The target is Photosystem II extrinsic protein V from Thermosynechococcus vestitus.

Target sequence: AELTPEVLTVPLNSEGKTITLTEKQYLEGKRLFQYACASCHVGGITKTNPSLDLRTETLALATPPRDNIEGLVDYMKNPTTYDGEQEIAEVHPSLRSADIFPKMRNLTEKDLVAIAGHILVEPKILGDKWGGGKVYY

Starting Fv, numbered sequentially along each chain: VH: QVQLVQSGAEVKKPGASVKVSCKASGYTFTEHDMHWVRQAPGQGLEWMGYIDPKDGETKYNEKFKGKATMTSDTSASTAYMELSSLRSDDTAVYYCAREGVYAAGIFDYWGQGTTVTVSS VL: DIVMTQSPSTLSASVGDRVTITCKASQSINKVIAWYQQKPGKAPKLLISDATNLQSGVPSRFSGSGSGTEFTLTISSLQPDDFATYFCQQHVRYPYTFGQGTKLEIK

Predicted starting complex, target first:
């Protein structure tokens, strides 16, 4: 699929605002996702808990919703359980836990926006292959 | 509070060079690309290019390739733009402008501008 | 390069008026347009991004609309502080380009 402005337009928040990523942001997000996230989340799966993948539909039902840039950035700063009741930074990579998860060290908010952008754009490109569908190379 | 403070006005002769500085404060310098925009007297705005202070990556508007050189010093939180081989039509106000994080490609904070006057 | 063309070049209006400034792109930019306000001797100030997203601290009388190639900036009830020059900017691809500006003057 082509990286059109339409494909690169993603939810900013849960209140209906959107933003359009640049191609630079998308490519950086792809690179950073591979660097920091893909050991567990390659192709949008979650190897340690396959029922909680990175499909947009799955993220939408999280508490708070994580199917938007602000929600994903917040998660990567201070991750929580799916129901939002407990903080899990001691067992999930984040800015708060970068001492335990060194690939999170030195990631900036700009970098987290790029990673979030990758997570929200890839299902538009890969469709059902993102998040546990078959991955065809 | 985010602030971009540029170096003072410059008067130069044709053929000279000038280096304009832009000191950033109130945010993490490496988190935002720094852009340069010029405004000739009585004219509109013209994007010149950017530097990513995290890794030194630059991108230039083709119009200014070879004329402008953008650098940064992360230890000083300062971006620089050097203009070489100055001509009278390089007379303008030059702004540094910080790129937004969430809405990329937009300039959410600007320096006060540096007037460069090139006259013989 | 994407050419951004603003109209009108100059607009005379009175306090309290509703004013509209138009910007046309030479090719589709979806909603990827920003609007700036510039007063004499000052740097531009960001008002709107992504066609409709109002920057924090910008009064709600400013609004933007449009998609594709045609966009508007609207000031619903003009205030004395609003007399300035306004620029649109596409932020979809390099080189980023600005409209030539619209000067909003007191009638």

All structures and outcomes here were computed, not measured in an experiment.

Trial 1 was VL V32K, and its predicted effect on binding, judged against the starting sequence, was a large reduction. VL Val32 had rested against target Thr20. No reliable pose emerged with lysine, so these surroundings may not have accommodated a long, charged side chain.

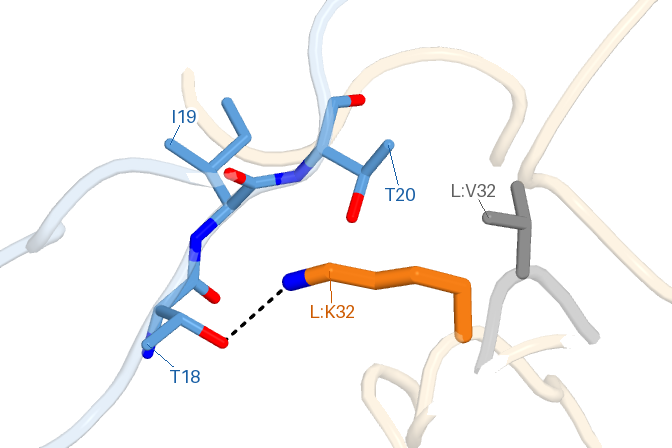
VL V32K near target Thr18, Ile19 and Thr20, with the old side chain gray, the new one orange and target residues blue. Only one of the repeated predictions is pictured each time, with dashes for its possible hydrogen bonds; some don't hold up in repeat predictions, and the text doesn't count them.

Trial 2 combined VH E57Q/Y102L with VL D50Y, and my guess from the prediction is that it greatly weakened binding. VH Glu57 had paired with target Lys24, and VL Asp50 had hydrogen-bonded to the target's Thr20 backbone. VH Tyr102 had lain against target Leu12, Ile69 and Val113 while hydrogen-bonding to Glu109. With all three replaced, the pose was uncertain and no single swap could be blamed.

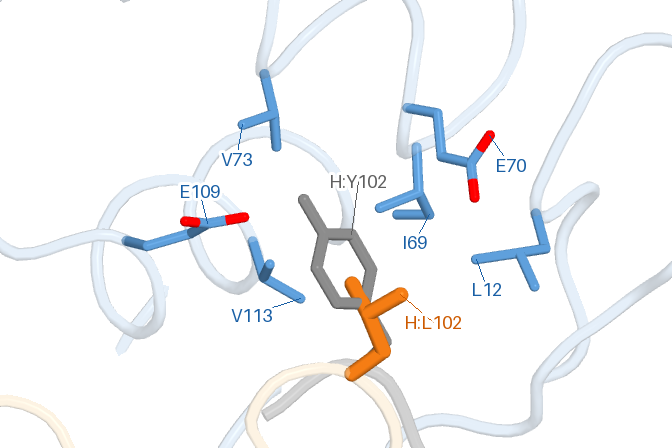
VH Y102L with target Leu12, Ile69, Glu109 and Val113.

For trial 3's VH H32D/Y50Q/Y102K variant, predicted binding deteriorated sharply. VH His32 had made no stable contact, but VH Tyr50 had hydrogen-bonded to target Lys24. The model found no convincing placement, perhaps partly because lysine suited the hydrophobic patch under VH Tyr102 poorly.

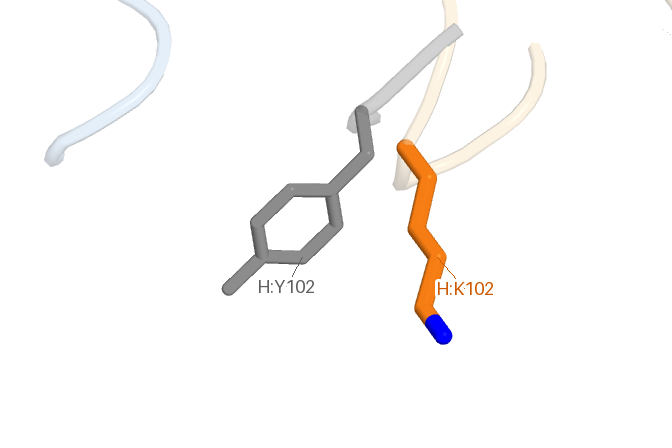
VH Y102K, with the old binder overlaid on the new pose and no target residue close enough to draw.

Carrying VL N30A in trial 4, the binder was about unchanged in predicted binding, so the parent sequence stayed. VL Asn30 had leaned on target Pro5, whereas alanine only grazed Pro5 and Glu6. VH Asp52 also lost its salt bridge to target Lys110, suggesting that neither contact was essential.

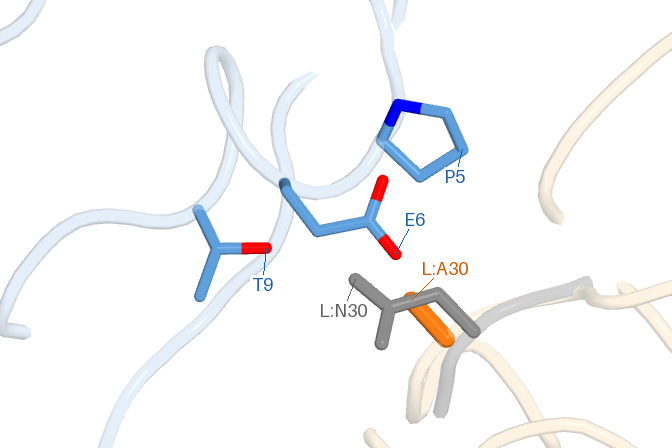
VL N30A beside target Pro5, Glu6 and Thr9.

In trial 5, the computed effect of VH K54R on binding was an improvement, and the swap entered the parent sequence. Both side chains formed a salt bridge with target Asp111. Arginine's broad guanidinium group may have met the carboxylate at a better angle, though the contacts alone did not explain the gain.

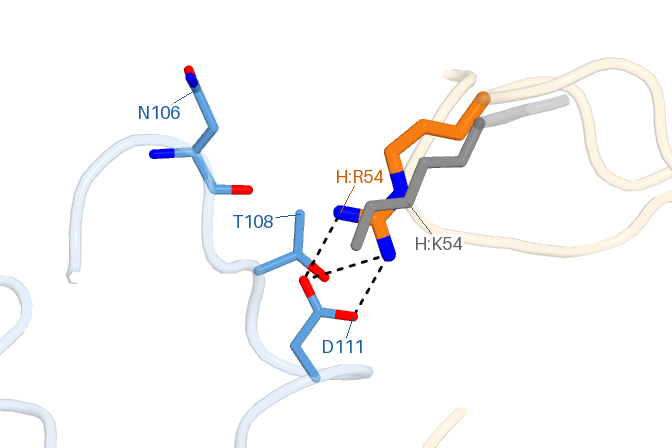
VH K54R with target Asn106, Thr108 and Asp111.

Trial 6 was VH R54E/Y102R, which I would predict weakened binding severely. It put an acid where the partner of target Asp111 had been and a charge in place of the aromatic VH Tyr102. Either could explain why no dependable pose appeared.

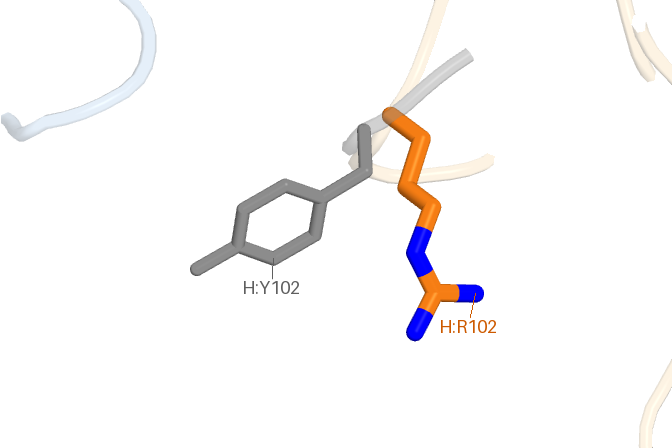
VH Y102R, with the old binder superimposed on the new pose and no target residue in drawing range.

With VH R54E and VL V32K/R93S in trial 7, modelled binding deteriorated greatly, leaving no trustworthy pose. VL Arg93 had only brushed target Pro5, so I suspect the charge reversal facing target Asp111 or the lysine near target Thr20 mattered more.

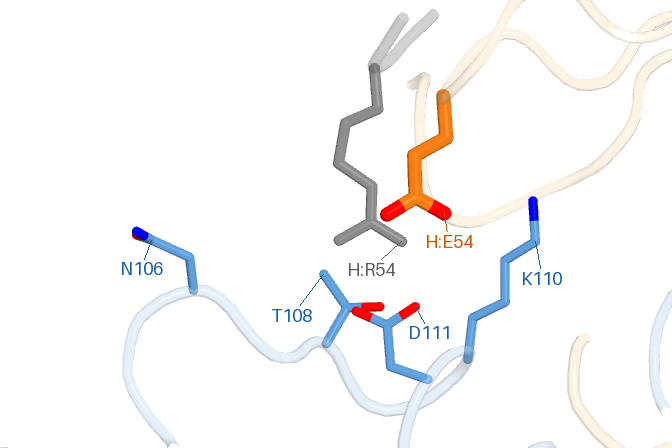
VH R54E near target Thr108, Lys110 and Asp111.

Carrying VH E57Y and VL N53S, the trial 8 binder was badly impaired in predicted binding and sat differently on the target. VH position 57 traded its salt bridge with target Lys24 for packing against target Arg31. VL Asn53 had touched target Lys17 and hydrogen-bonded to the Thr18 backbone, while the shorter serine held no lasting contact.

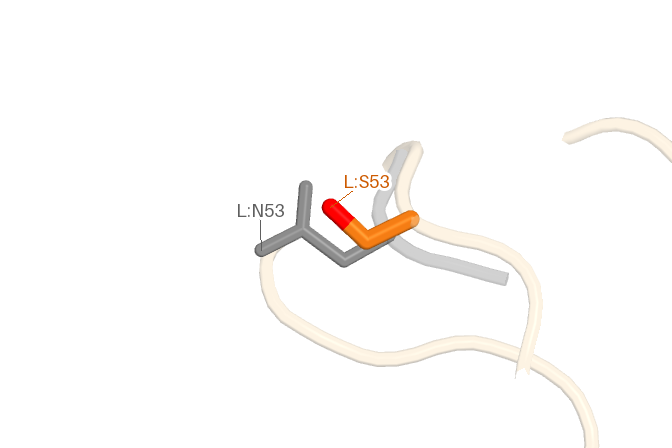
VL N53S, with the old binder overlaid on the new pose and no target residue near enough to show.

In trial 9, the predicted effect of VH E57S with VL N30S/V32Q was a large reduction in binding. The swaps removed an acidic partner of target Lys24 and altered the side chains against target Pro5 and Thr20. The pose was too uncertain to show which mattered.

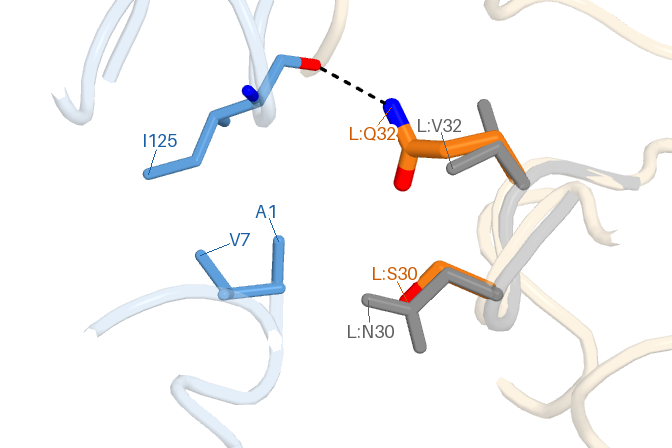
VL N30S/V32Q with target Ala1, Val7 and Ile125, the old binder laid over the new pose.

Trial 10 was VL N30A/V32K/R93G, and my reading of the model is that it weakened binding drastically. The old side chains had met target Pro5 and Thr20, and the new ones could not be placed reliably. Since VL N30A alone had been neutral, suspicion fell on the other swaps.

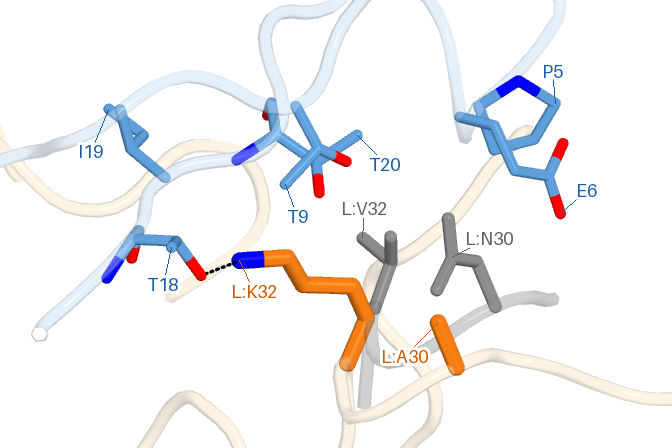
VL N30A/V32K near target Pro5, Glu6 and Thr20.

For trial 11's variant, VH A104G with VL N30A/K31Y, predicted binding improved slightly, and all three swaps were kept. Their own contacts were sparse: VH Gly104 only skimmed target Thr20, Thr22 and Gln25, VL Ala30 grazed target Pro5 and Glu6, and VL Tyr31 held nothing steadily. However, VH Val101 and Tyr102 gained backbone hydrogen bonds to target Gln25. Removing the VH Ala104 methyl, which had pressed on that glutamine, may have let the loop settle.

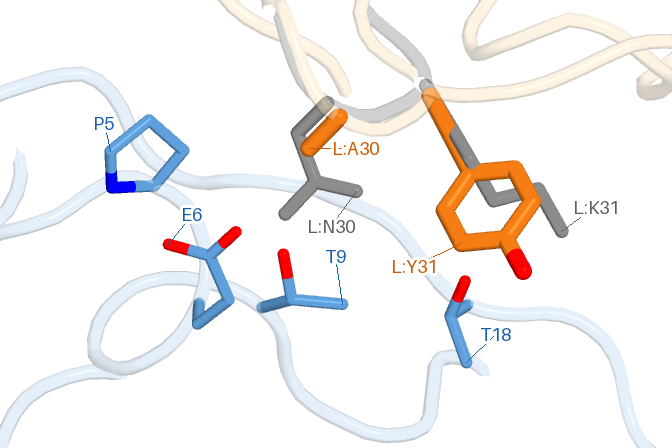
VL N30A/K31Y with target Pro5, Glu6, Thr9 and Thr18.

Carrying VL I29L/V32K in trial 12, the binder was strongly impaired in computed binding relative to the new parent sequence. VL Leu29 brushed target Pro5, and VL Lys32 lay against target Thr20 and hydrogen-bonded to its backbone. Across the interface, though, VH Asp52 and Glu57 lost their salt bridges to target Lys24, which plausibly outweighed the contacts gained.

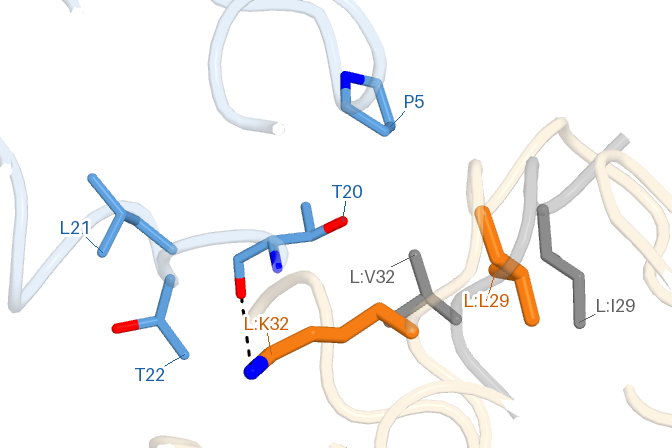
VL I29L/V32K beside target Pro5, Thr20 and Thr22.

In trial 13, the predicted effect of VH I106T with VL I29L was an improvement in binding, and both were carried forward. VH position 106 had no stable target contact before or after, and VL Leu29 scarcely reached target Pro5, so the benefit was probably indirect. VH Arg54 gained a hydrogen bond to target Thr108 and no longer crowded the positive target Lys110, although VH Tyr102 lost its backbone bond to target Gln25.

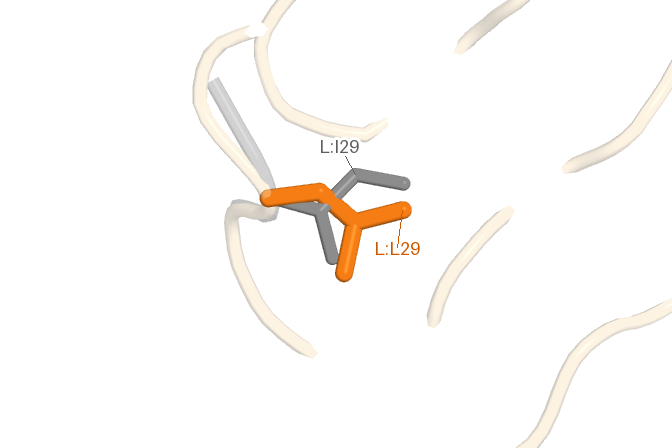
VL I29L, with no target residue close enough to draw.

Trial 14 joined VH R54K/G105Y to VL D50H, and my prediction is that it greatly weakened binding. It undid the arginine at target Asp111, added bulk near target Thr22 and replaced the aspartate bonded to the target's Thr20 backbone. No credible pose remained to separate these effects.

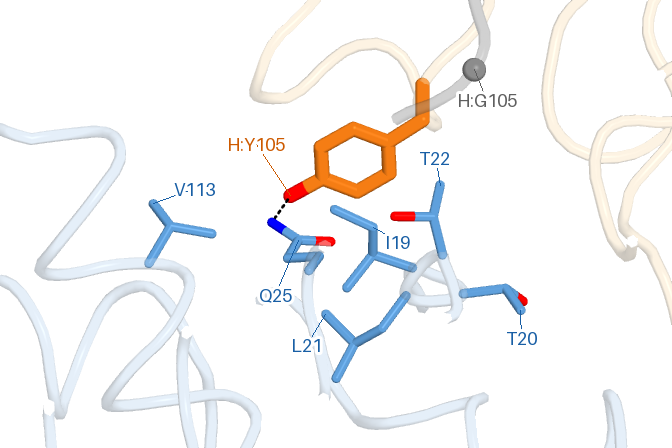
VH G105Y with target Thr20, Thr22, Gln25 and Val113.

For the VH R54N/Y102W/G105H variant in trial 15, expected binding fell steeply and the pose was unresolved. Asparagine could not keep the salt bridge to target Asp111. Tryptophan lacked tyrosine's hydroxyl, a likely partner for target Glu109, and both new rings may have crowded CDR-H3.

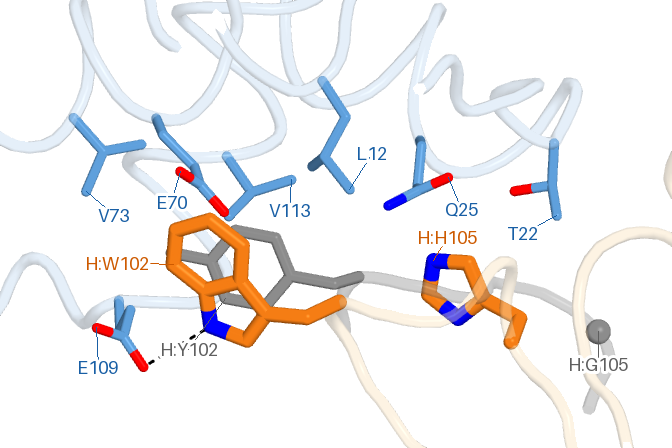
VH Y102W/G105H near target Leu12, Thr22, Gln25, Glu109 and Val113.

Carrying VH R54E and VL H91G, the trial 16 binder was impaired in predicted binding. VH Glu54 found a salt bridge with target Lys110 but sat near the like-charged Asp111, and VH Glu57 lost its bridge to target Lys24. Packing against target Ile19 and Ile69 also lapsed. VL Gly91 only grazed target Thr22, where histidine had made no stable contact, so I would suspect the charge reversal first.

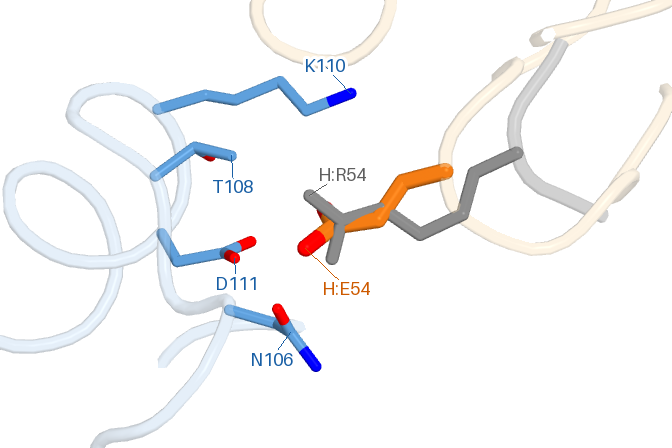
VH R54E with target Asn106, Thr108, Lys110 and Asp111.

In trial 17, the modelled effect of VH E31Q/D33W with VL N53S was a large reduction in binding, with no reliable pose. VH Asp33 had bridged target Lys24 and Lys110, which a bulky, neutral tryptophan could not do. The swaps beside target Thr108 and Thr18 may also have contributed.

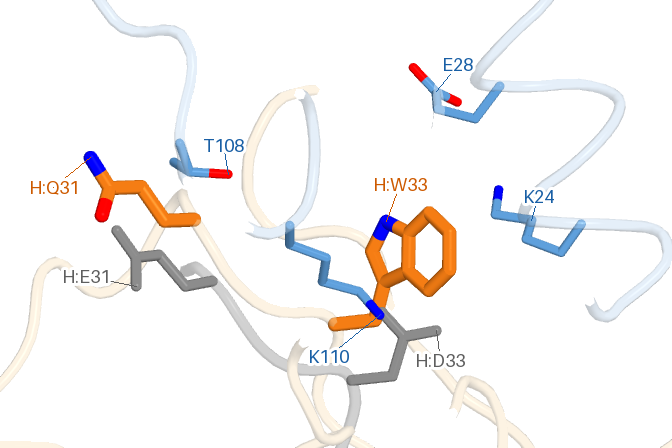
VH E31Q/D33W near target Lys24, Glu28, Thr108 and Lys110.

Trial 18 was VH A103S with VL V32K/H91G, and my guess from the model is that it strengthened binding, making it the parent sequence. VH Ser103, like the alanine, stayed out of steady contact. VL Lys32 kept valine's packing on target Thr20 and added a hydrogen bond to its backbone, while VL Ser28 bonded to target Glu6 and VL Ala30 settled onto target Pro5 and Glu6. Every earlier variant with this lysine had fared badly. Removing VL His91 may have made room for it, but no variant isolated that.

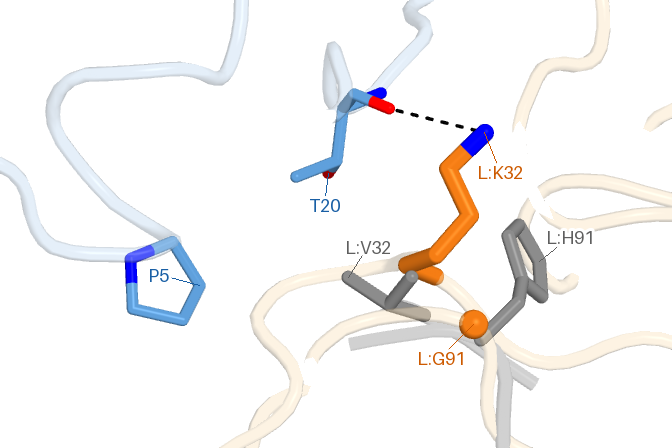
VL V32K/H91G with target Pro5 and Thr20.

For trial 19's VH E31Q/V101R variant, predicted binding remained about the same, and the swaps were not kept. VH Gln31 rested on target Thr108 as glutamate had. VH Arg101 lay against target Glu109 and Lys110, giving up valine's contact with target Val113 and its backbone bond to Gln25. VH Tyr102 regained a backbone bond to that glutamine, perhaps compensating.

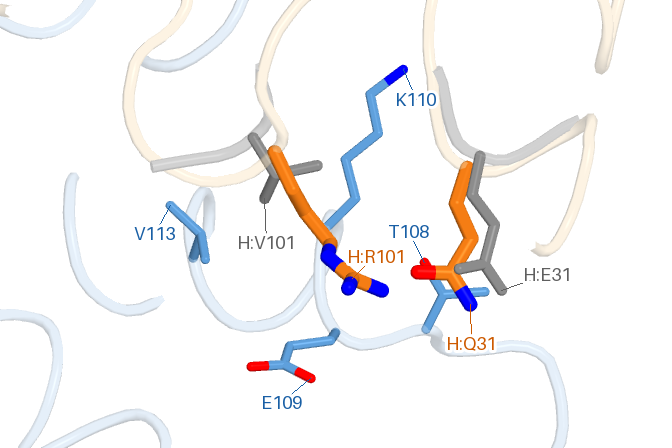
VH E31Q/V101R near target Thr108, Glu109, Lys110 and Val113.

The best design came from trial 18 and was predicted to bind far better than the start. It carried VH K54R/A103S/A104G/I106T and VL I29L/N30A/K31Y/V32K/H91G.

Final sequence: VH: QVQLVQSGAEVKKPGASVKVSCKASGYTFTEHDMHWVRQAPGQGLEWMGYIDPRDGETKYNEKFKGKATMTSDTSASTAYMELSSLRSDDTAVYYCAREGVYSGGTFDYWGQGTTVTVSS VL: DIVMTQSPSTLSASVGDRVTITCKASQSLAYKIAWYQQKPGKAPKLLISDATNLQSGVPSRFSGSGSGTEFTLTISSLQPDDFATYFCQQGVRYPYTFGQGTKLEIK

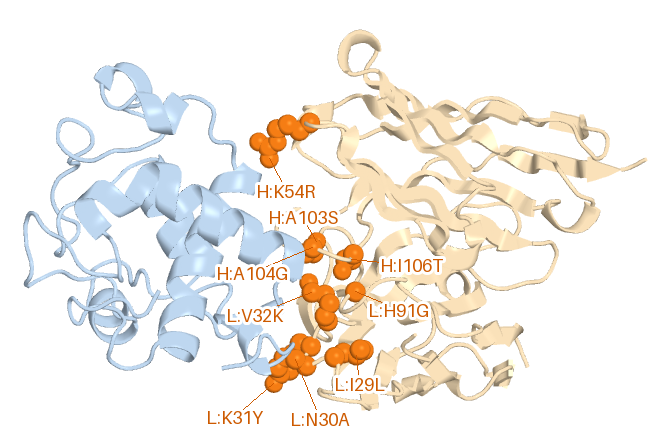
The final complex, with the target pale blue, the binder pale orange and side chains that differ from the start as orange spheres.

Overall, the predictions favored matched charges on the VH side: Asp33, Asp52 and Glu57 around target Lys24, with Asp33 also reaching target Lys110, and Arg54 facing target Asp111. That arginine was the only gain traced to a single swap. They also favored VH Tyr102 against target Ile69, Glu109 and Val113, with glycines at VH 104 and 105. On the VL side, they favored hydrogen-bonding side chains at 32, 50 and 53 along the target backbone at Thr18 and Thr20, and a small residue at 30 against target Pro5 and Glu6.

The swaps to avoid, with the caveat that each came in combination, were an acid at VH 54, loss of the acid at VH 33 or 57, a ring at VH 105, and replacement of VH Tyr102, VL Asp50 or VL Asn53. VL Lys32 was favored only alongside VL Gly91 and VH Ser103 in an already altered parent sequence, so I would not transfer it alone.